# Tuning a minibinder against ADP-ribose pyrophosphatase

The surface this binder covers on a bacterial ADP-ribose pyrophosphatase takes in the enzyme's C-terminal strand and the strands, loops and helices beside it. The binder, 79 residues long, lays its first helix across this patch and pairs its second strand with the target's.

Target sequence: MSDSNSSRVGVGVIITRADGNILLGYRIKAGETPSWCLPGGHVEPGETFEVAALRELQEETGIITQQSATIFAIMQQLAANRTAVTAAARVSLADNLAVARLTEPDVFSEWDWFPRSDLPTPLFPASEAMISLWKDNQCPKGWSTYCVV

Starting binder: DEEESELSRREVAALIIDQIMDKHGLEFDEDELEELIEELAYLLKQLREEAIEEGILEQTIWFPIGGKPFEIKYQTNLN

In silico complex, binder last:
């Protein structure tokens, strides 16, 4: 993706609180089928994946944490598209006190915490793929994954 | 189609190299970095071609930089 202003690289954030629940938002952006989605977005020029993960988390939910973001995979969707590559980040909170805010009500109608055993439906496709890798260590259908040890 | 795939492989290779550099505290000059990206991109091409024939592939890649091997865990699911 060389001649477009669109970002070619994204980041998705699996943020867990102490009880193991993860944060998902109901994405209602105009022109898209509504679905549950991880926090995330495009990586900005000069930004590391870890910084992008925490920035997107703050921008979309208002959550600020001193916990580090850890990249556990680089994921490539094998079907041709403009944002084919995303970093998979995880952030682990030490308690259950974080509260997500609706900072972008035209894009997300709510944020909520879900147990990994009872996730909402439908999931946004890239979020579903990332959760599948995180939850079951299974490379999702139609993806390649790369984990630097 | 072919050109887009090659650009995508180079982009992934560059991101993997960046992660190795960040994780292990490494820096390379521009020429060395370009060479590493080209080498890894070629390896990723070979892995993808092999995966197309088999459908599912899981491998540990030991990518040498300066004679030291760096571990990359690769998975793909074409189904």
């Amino acid at each position: 993706m060389s001649d477009s202003n669109s970002s070619r690289v994204g980041v998705g954030v699996i943020i867990t609180r102490a009880d193991g629940n993860i944060l998902l938002g109901y994405r209602i952006k105009a022109g898209e089928t509504p679905s549950w989605c991880l926090p995330g977005g495009h990586v900005e020029p000069g930004e590391t994946f870890e910084v992008a993960a925490l920035r997107e988390l703050q921008e979309e939910t208002g959550i600020i944490t001193q916990q580090s973001a850890t990249i556990f995979a680089i994921m490539q969707q094998l079907a041709a598209n403009r944002t084919a590559v995303t970093a998979a980040a995880r952030v682990s909170l030490a308690d259950n006190l974080a509260v997500a805010r609706l900072t972008e009500p035209d894009v997300f109608s709510e944020w909520d915490w879900f147990p990994r055993s009872d996730l909402p439906t439908p999931l946004f496709p890239a979020s579903e793929a990332m959760i599948s890798l995180w939850k079951d260590n299974q490379c999702p259908k139609g993806w390649s994954t790369y984990c630097v040890v | 189609d072919e050109e887009e795939s090659e650009l995508s492989r180079r982009e992934v290779a560059a991101l993997i190299i960046d992660q190795i550099m960040d994780k292990h505290g490494l820096e390379f000059d521009e020429d060395e970095l370009e060479e590493l990206i080209e080498e890894l991109a070629y390896l990723l091409k070979q892995l993808r071609e092999e995966a197309i024939e088999e459908g599912i592939l899981e491998q540990t890649i030991w990518f040498p930089i300066g004679g030291k091997p760096f571990e990359i865990k690769y998975q793909t699911n074409l189904n």

Every structure and binding outcome here is a computed prediction, not an assay result. Each round mutates the best binder so far, called the parent.

## Round 1

Problem: Does I to Y at position 20 strengthen or weaken the complex?

Solution: It is predicted to weaken it. I20, in the first helix, rests against the target's V148, while tyrosine finds no stable contact. The ring probably fits this spot poorly.

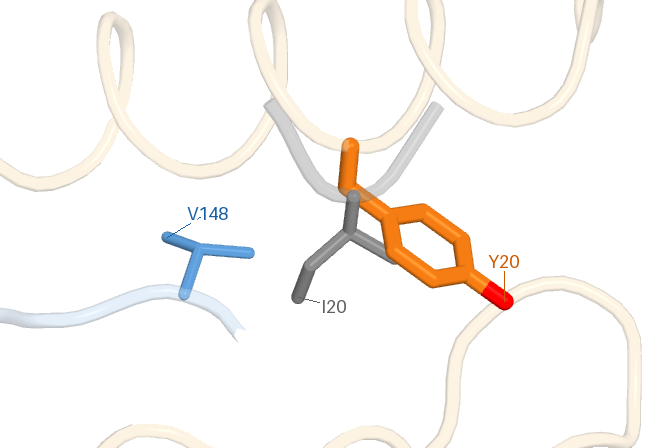
I to Y at position 20 near V148, with the old side chain gray, the new one orange and the target blue. In every panel, a dashed line is a polar contact in that particular model; only those that persist from model to model count as bonds in the text.

## Round 2

Problem: Imagine a binder differing from the parent only by V to G at position 12. How would its affinity compare?

Solution: Predicted affinity is far lower. V12, in the first helix, sits against the target's Q76 and Y146, and the variant cannot be placed reliably. Glycine removes that packing and may loosen the helix.

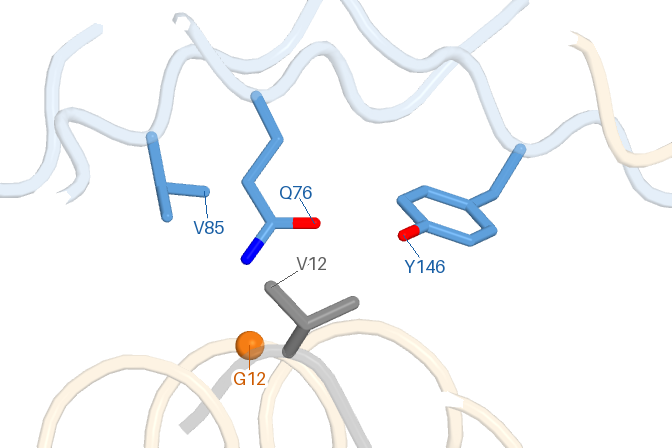
V to G at position 12, with target Q76, V85 and Y146.

## Round 3

Problem: What is your best estimate for Q to Y at position 75: stronger, weaker or preserved binding?

Solution: Much weaker, by this estimate. Q75, in the second strand, touches the target's C139 and pairs backbones with T145. With tyrosine, no convincing bound arrangement emerges, perhaps because the ring is hard to accommodate.

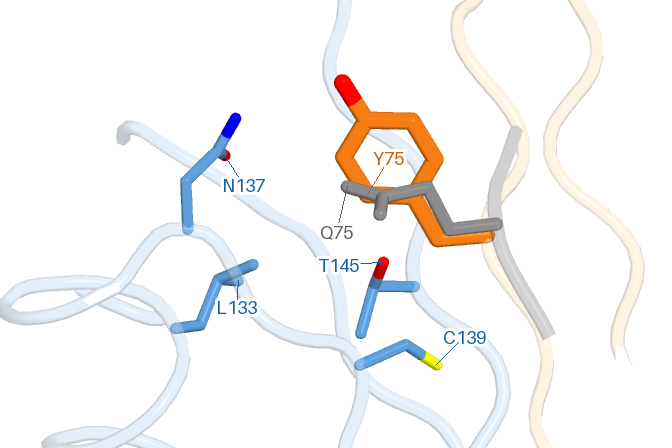
Q to Y at position 75, with target L133, N137, C139 and T145.

## Round 4

Problem: Does V to W at position 12 retain, exceed or fall short of the parent's binding?

Solution: It falls far short in the prediction, and its placement is uncertain. Since glycine also fares badly, the space by the target's Q76 and Y146 seems to suit a valine-sized group.

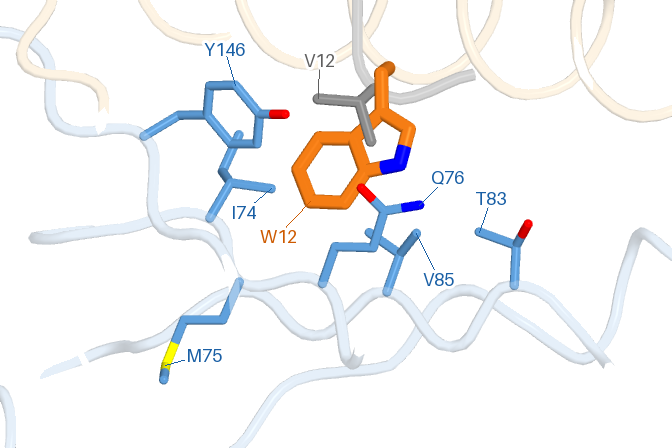
V to W at position 12, with target I74, Q76, V85 and Y146.

## Round 5

Problem: Does I to V at position 16 tighten or loosen the complex?

Solution: It is predicted to tighten it, and this variant becomes the parent. Both side chains reach from the first helix to the target's Y146. Valine, one carbon smaller, may fit more comfortably, though the contacts show no difference.

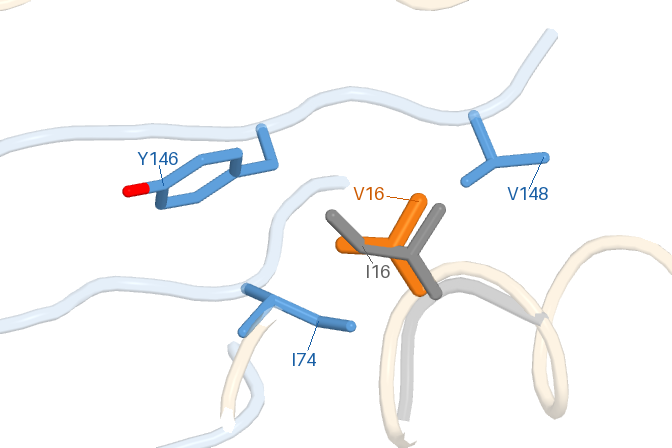
I to V at position 16, with target I74, Y146 and V148.

## Round 6

Problem: Picture the parent with E to W at position 11 and I to V at position 20. How does affinity compare?

Solution: Predicted affinity is much lower. In the first helix, E11 only grazes the target's S7, whereas tryptophan lies against R8, V9, T83 and V85. V20 still meets target V148, but the binder's K23 loses its hydrogen bond to the target's I71 backbone. Neither mutation can be blamed alone.

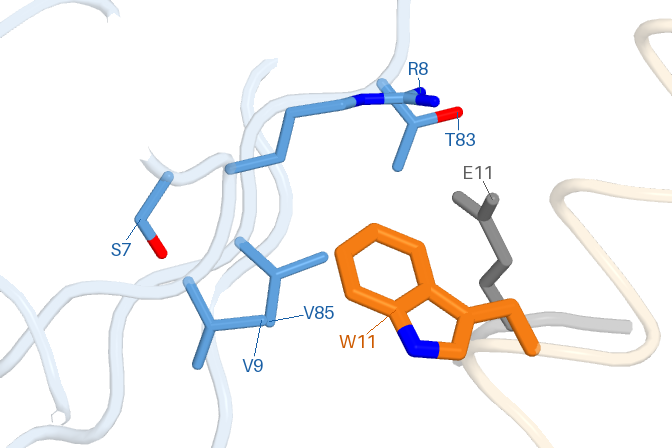
E to W at position 11, with target S7, R8, V9, T83 and V85.

## Round 7

Problem: Would you estimate that K to E at position 23 strengthens, weakens or preserves binding?

Solution: It greatly weakens it, by this estimate. K23, in the first helix, touches the target's V148 and hydrogen-bonds to the I71 and V148 backbones. Glutamate cannot donate those bonds and puts negative charge near target E50, a likely double penalty. The binder's H24 also loses its bond to target V149.

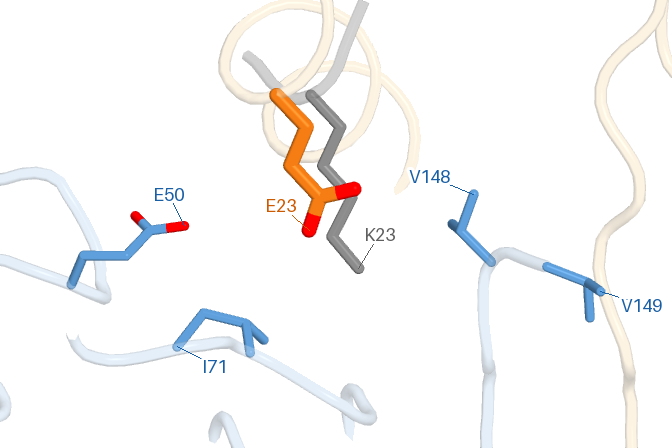
K to E at position 23, with target E50, I71, V148 and V149.

## Round 8

Problem: With L to Q at position 15 and V to T at position 16, does the variant match, exceed or trail the parent?

Solution: Its predicted binding trails badly, with no dependable placement. L15 normally nestles among the target's V9, F49 and V85, and V16 meets Y146. Making this greasy helix face polar is probably costly, though the mutations' shares are unknown.

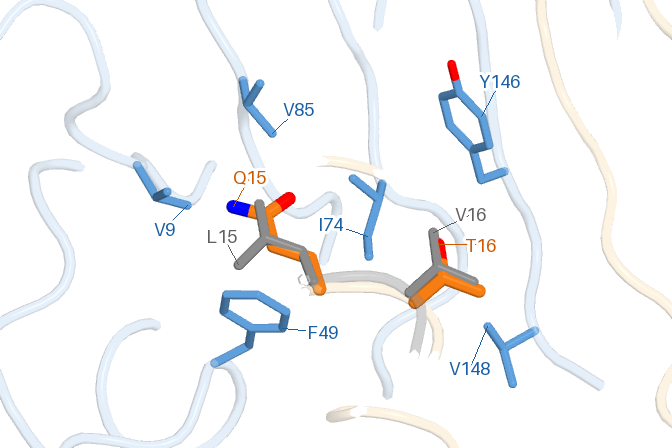
L to Q at position 15 and V to T at position 16, laid onto the parent's pose, with target V9, F49, V85 and Y146.

## Round 9

Problem: Do D to E at position 22 and K to R at position 73 strengthen or weaken the complex?

Solution: Together they strengthen the modelled complex, and both carry forward. The longer E22, in the first helix, reaches the target's T48 while remaining near the like-charged E50. In the strand, R73 keeps lysine's backbone pairing with target C147 and its contact with V149. The binder's E11 and Q75 gain hydrogen bonds to target T83 and the C139 backbone, respectively. Either mutation, or both, could be responsible.

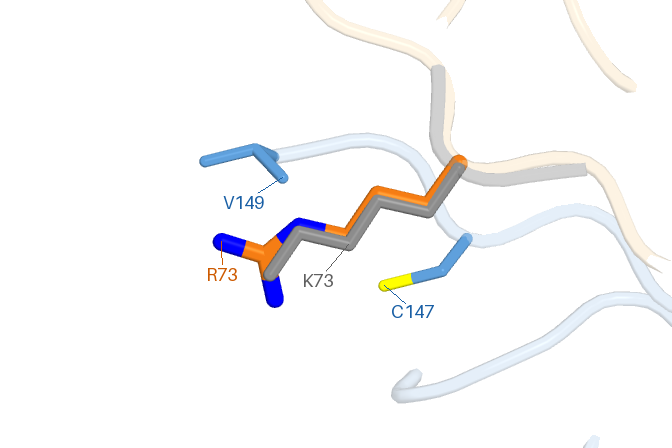
K to R at position 73, with target C147 and V149.

## Round 10

Problem: Imagine changing only E to L at position 22. What happens to affinity?

Solution: Predicted affinity drops sharply. Leucine removes the like charge near the target's E50 but touches G46 instead of T48. The binder's Q19 trades target E50 and I71 for E47, T48 and F49, and its V16 leaves target Y146. The helix appears to shift, perhaps outweighing any charge relief.

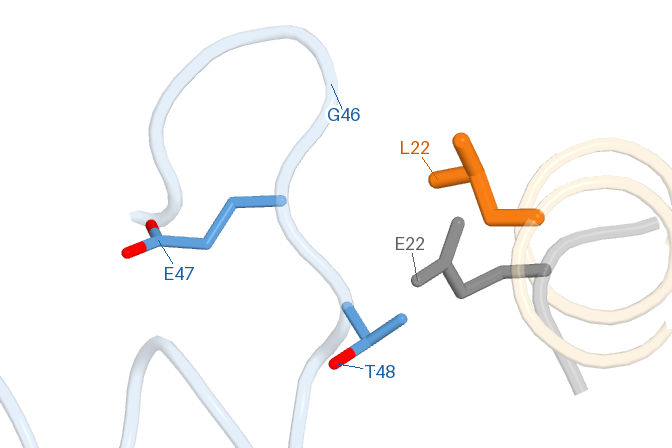
E to L at position 22, with the parent laid onto the new pose and target G46, E47 and T48.

## Round 11

Problem: What is your estimate of binding with L to I at position 44 and Y to Q at position 74?

Solution: Weaker, by this estimate. Position 44, in the second helix, and position 74, in the second strand, both still touch the target's Y146, now joined by the binder's I72. However, binder S8 and E11 lose their hydrogen bonds to target T83, and S8 its bond to Q76.

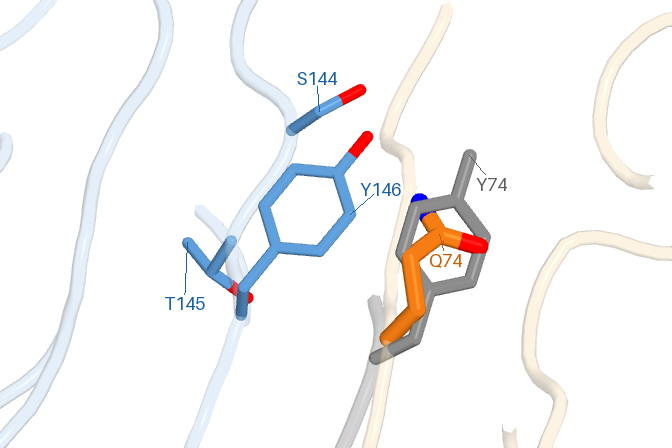
Y to Q at position 74, with target S144, T145 and Y146.

## Round 12

Problem: Does Y to Q at position 74 alone retain, exceed or fall short of the parent's binding?

Solution: It is predicted to fall far short. Glutamine still touches the target's Y146 but presumably supports it less well than an aromatic ring. The binder's Q19 lets go of target E50 and V148, and its K23 of I71. Round 11's milder loss suggests that isoleucine at 44 partly compensates.

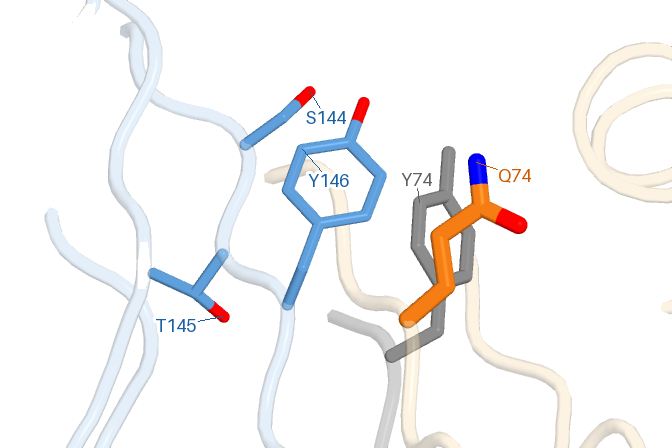
Y to Q at position 74, with target S144, T145 and Y146.

## Round 13

Problem: Do R to E at position 48 and Q to R at position 75 strengthen or weaken the complex?

Solution: They weaken the modelled complex greatly. R48, in the second helix, only brushes the target's L78, and glutamate makes no lasting contact. R75 keeps the strand pairing but hydrogen-bonds to target N137 instead of C139. Binder S8 and K23 lose bonds to target T83 and I71, respectively. The mutations' effects cannot be separated.

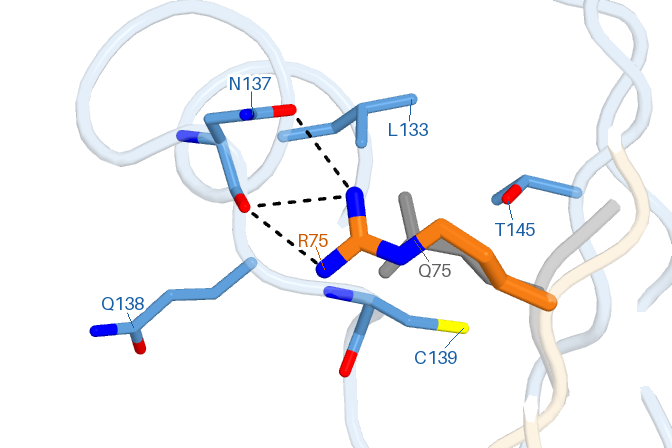
Q to R at position 75, with target L133, N137, C139 and T145.

## Round 14

Problem: Imagine the parent with Y to Q at position 74 and L to P at position 78. How does affinity compare?

Solution: Predicted affinity is far lower. The binder's loop position 78 only skims the target's L78 either way. Q74 still meets target Y146, but binder L15 moves from target V85 to I74. Glutamine at 74 alone already gives a large loss, so proline's role is unclear.

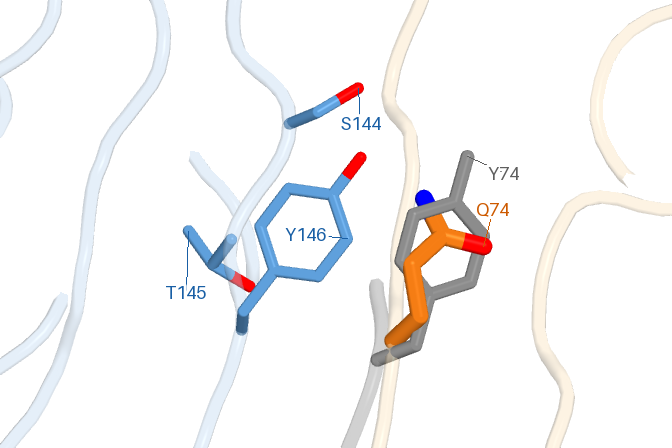
Y to Q at position 74, with target S144, T145 and Y146.

## Round 15

Problem: Would you expect R to K at position 73 with N to S at position 77 to strengthen, weaken or preserve binding?

Solution: The estimate is a large weakening. K73 keeps its backbone pairing but misses the target's V149. In the same strand, N77 hydrogen-bonds to the target's C139 backbone and lies along C139, P140 and K141. The shorter serine retains K141, G142 and W143 but loses C139 and P140. Both mutations may contribute.

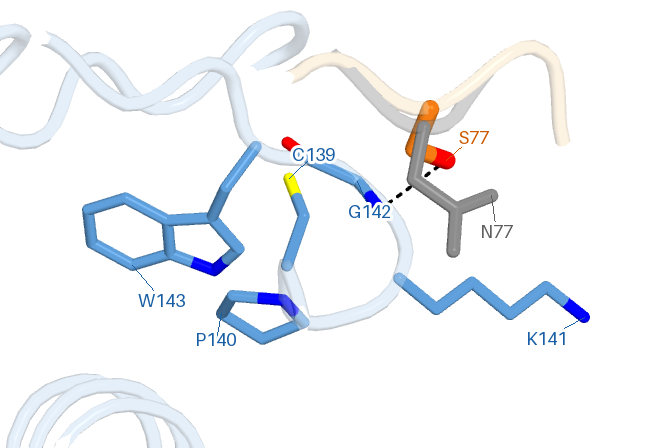
N to S at position 77, with target C139, P140, K141, G142 and W143.

## Round 16

Problem: With Q to R at position 19 and Q to F at position 75, does binding match, exceed or fall short of the parent's?

Solution: It is predicted to fall far short. R19, in the first helix, turns a hydrogen bond with the target's E50 into a salt bridge. F75 touches target Q138 and C139 but cannot make glutamine's side-chain bond to C139, and binder L15 loses target F49. Round 3 makes the ring a suspect, though neither mutation is isolated.

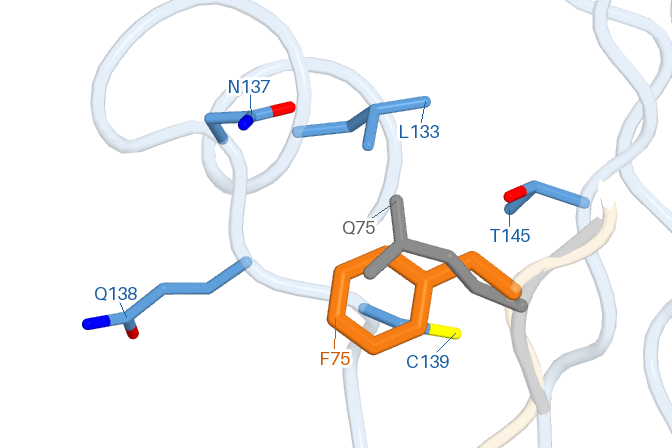
Q to F at position 75, with target L133, N137, Q138, C139 and T145.

## What the target wants

The best design comes from round 9 and carries I to V at position 16, D to E at position 22 and K to R at position 73. Its predicted binding is far better than the starting binder's, with a confidently modelled interface.

Final binder: DEEESELSRREVAALVIDQIMEKHGLEFDEDELEELIEELAYLLKQLREEAIEEGILEQTIWFPIGGKPFEIRYQTNLN

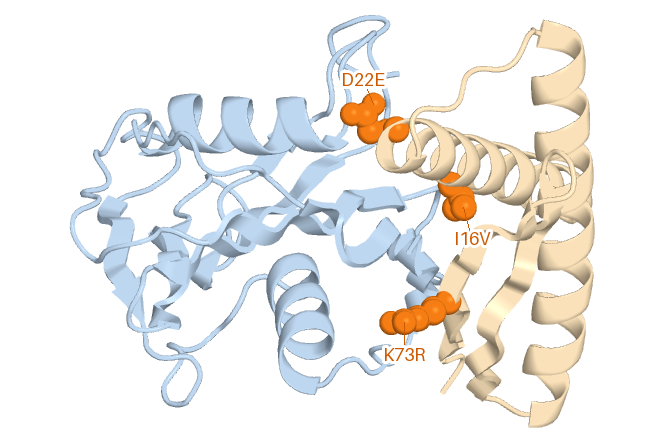
The final complex, with the target pale blue, the binder pale orange and the mutated side chains as orange spheres.

On the binder's first helix, the predictions favor compact hydrophobic side chains: V12 and V16 against the target's Y146, L15 among V9, F49 and V85, and I20 on V148. Around them they favor polar residues, with binder S8 and E11 bonding to target T83, Q19 to E50, and K23 to the I71 and V148 backbones. The binder's E22 rests on target T48.

On the binder's strand, they favor backbone pairing from positions 71 to 77, with R73 by the target's V149, aromatic Y74 on Y146, and the amides of Q75 and N77 bonding to C139.

They disfavor glycine at 12, large rings at 12, 20 or 75, leucine at 22, glutamate at 23 and glutamine at 74, as well as making 15 and 16 polar together. New contacts, even a salt bridge, do not guarantee better predicted binding when established ones slip away.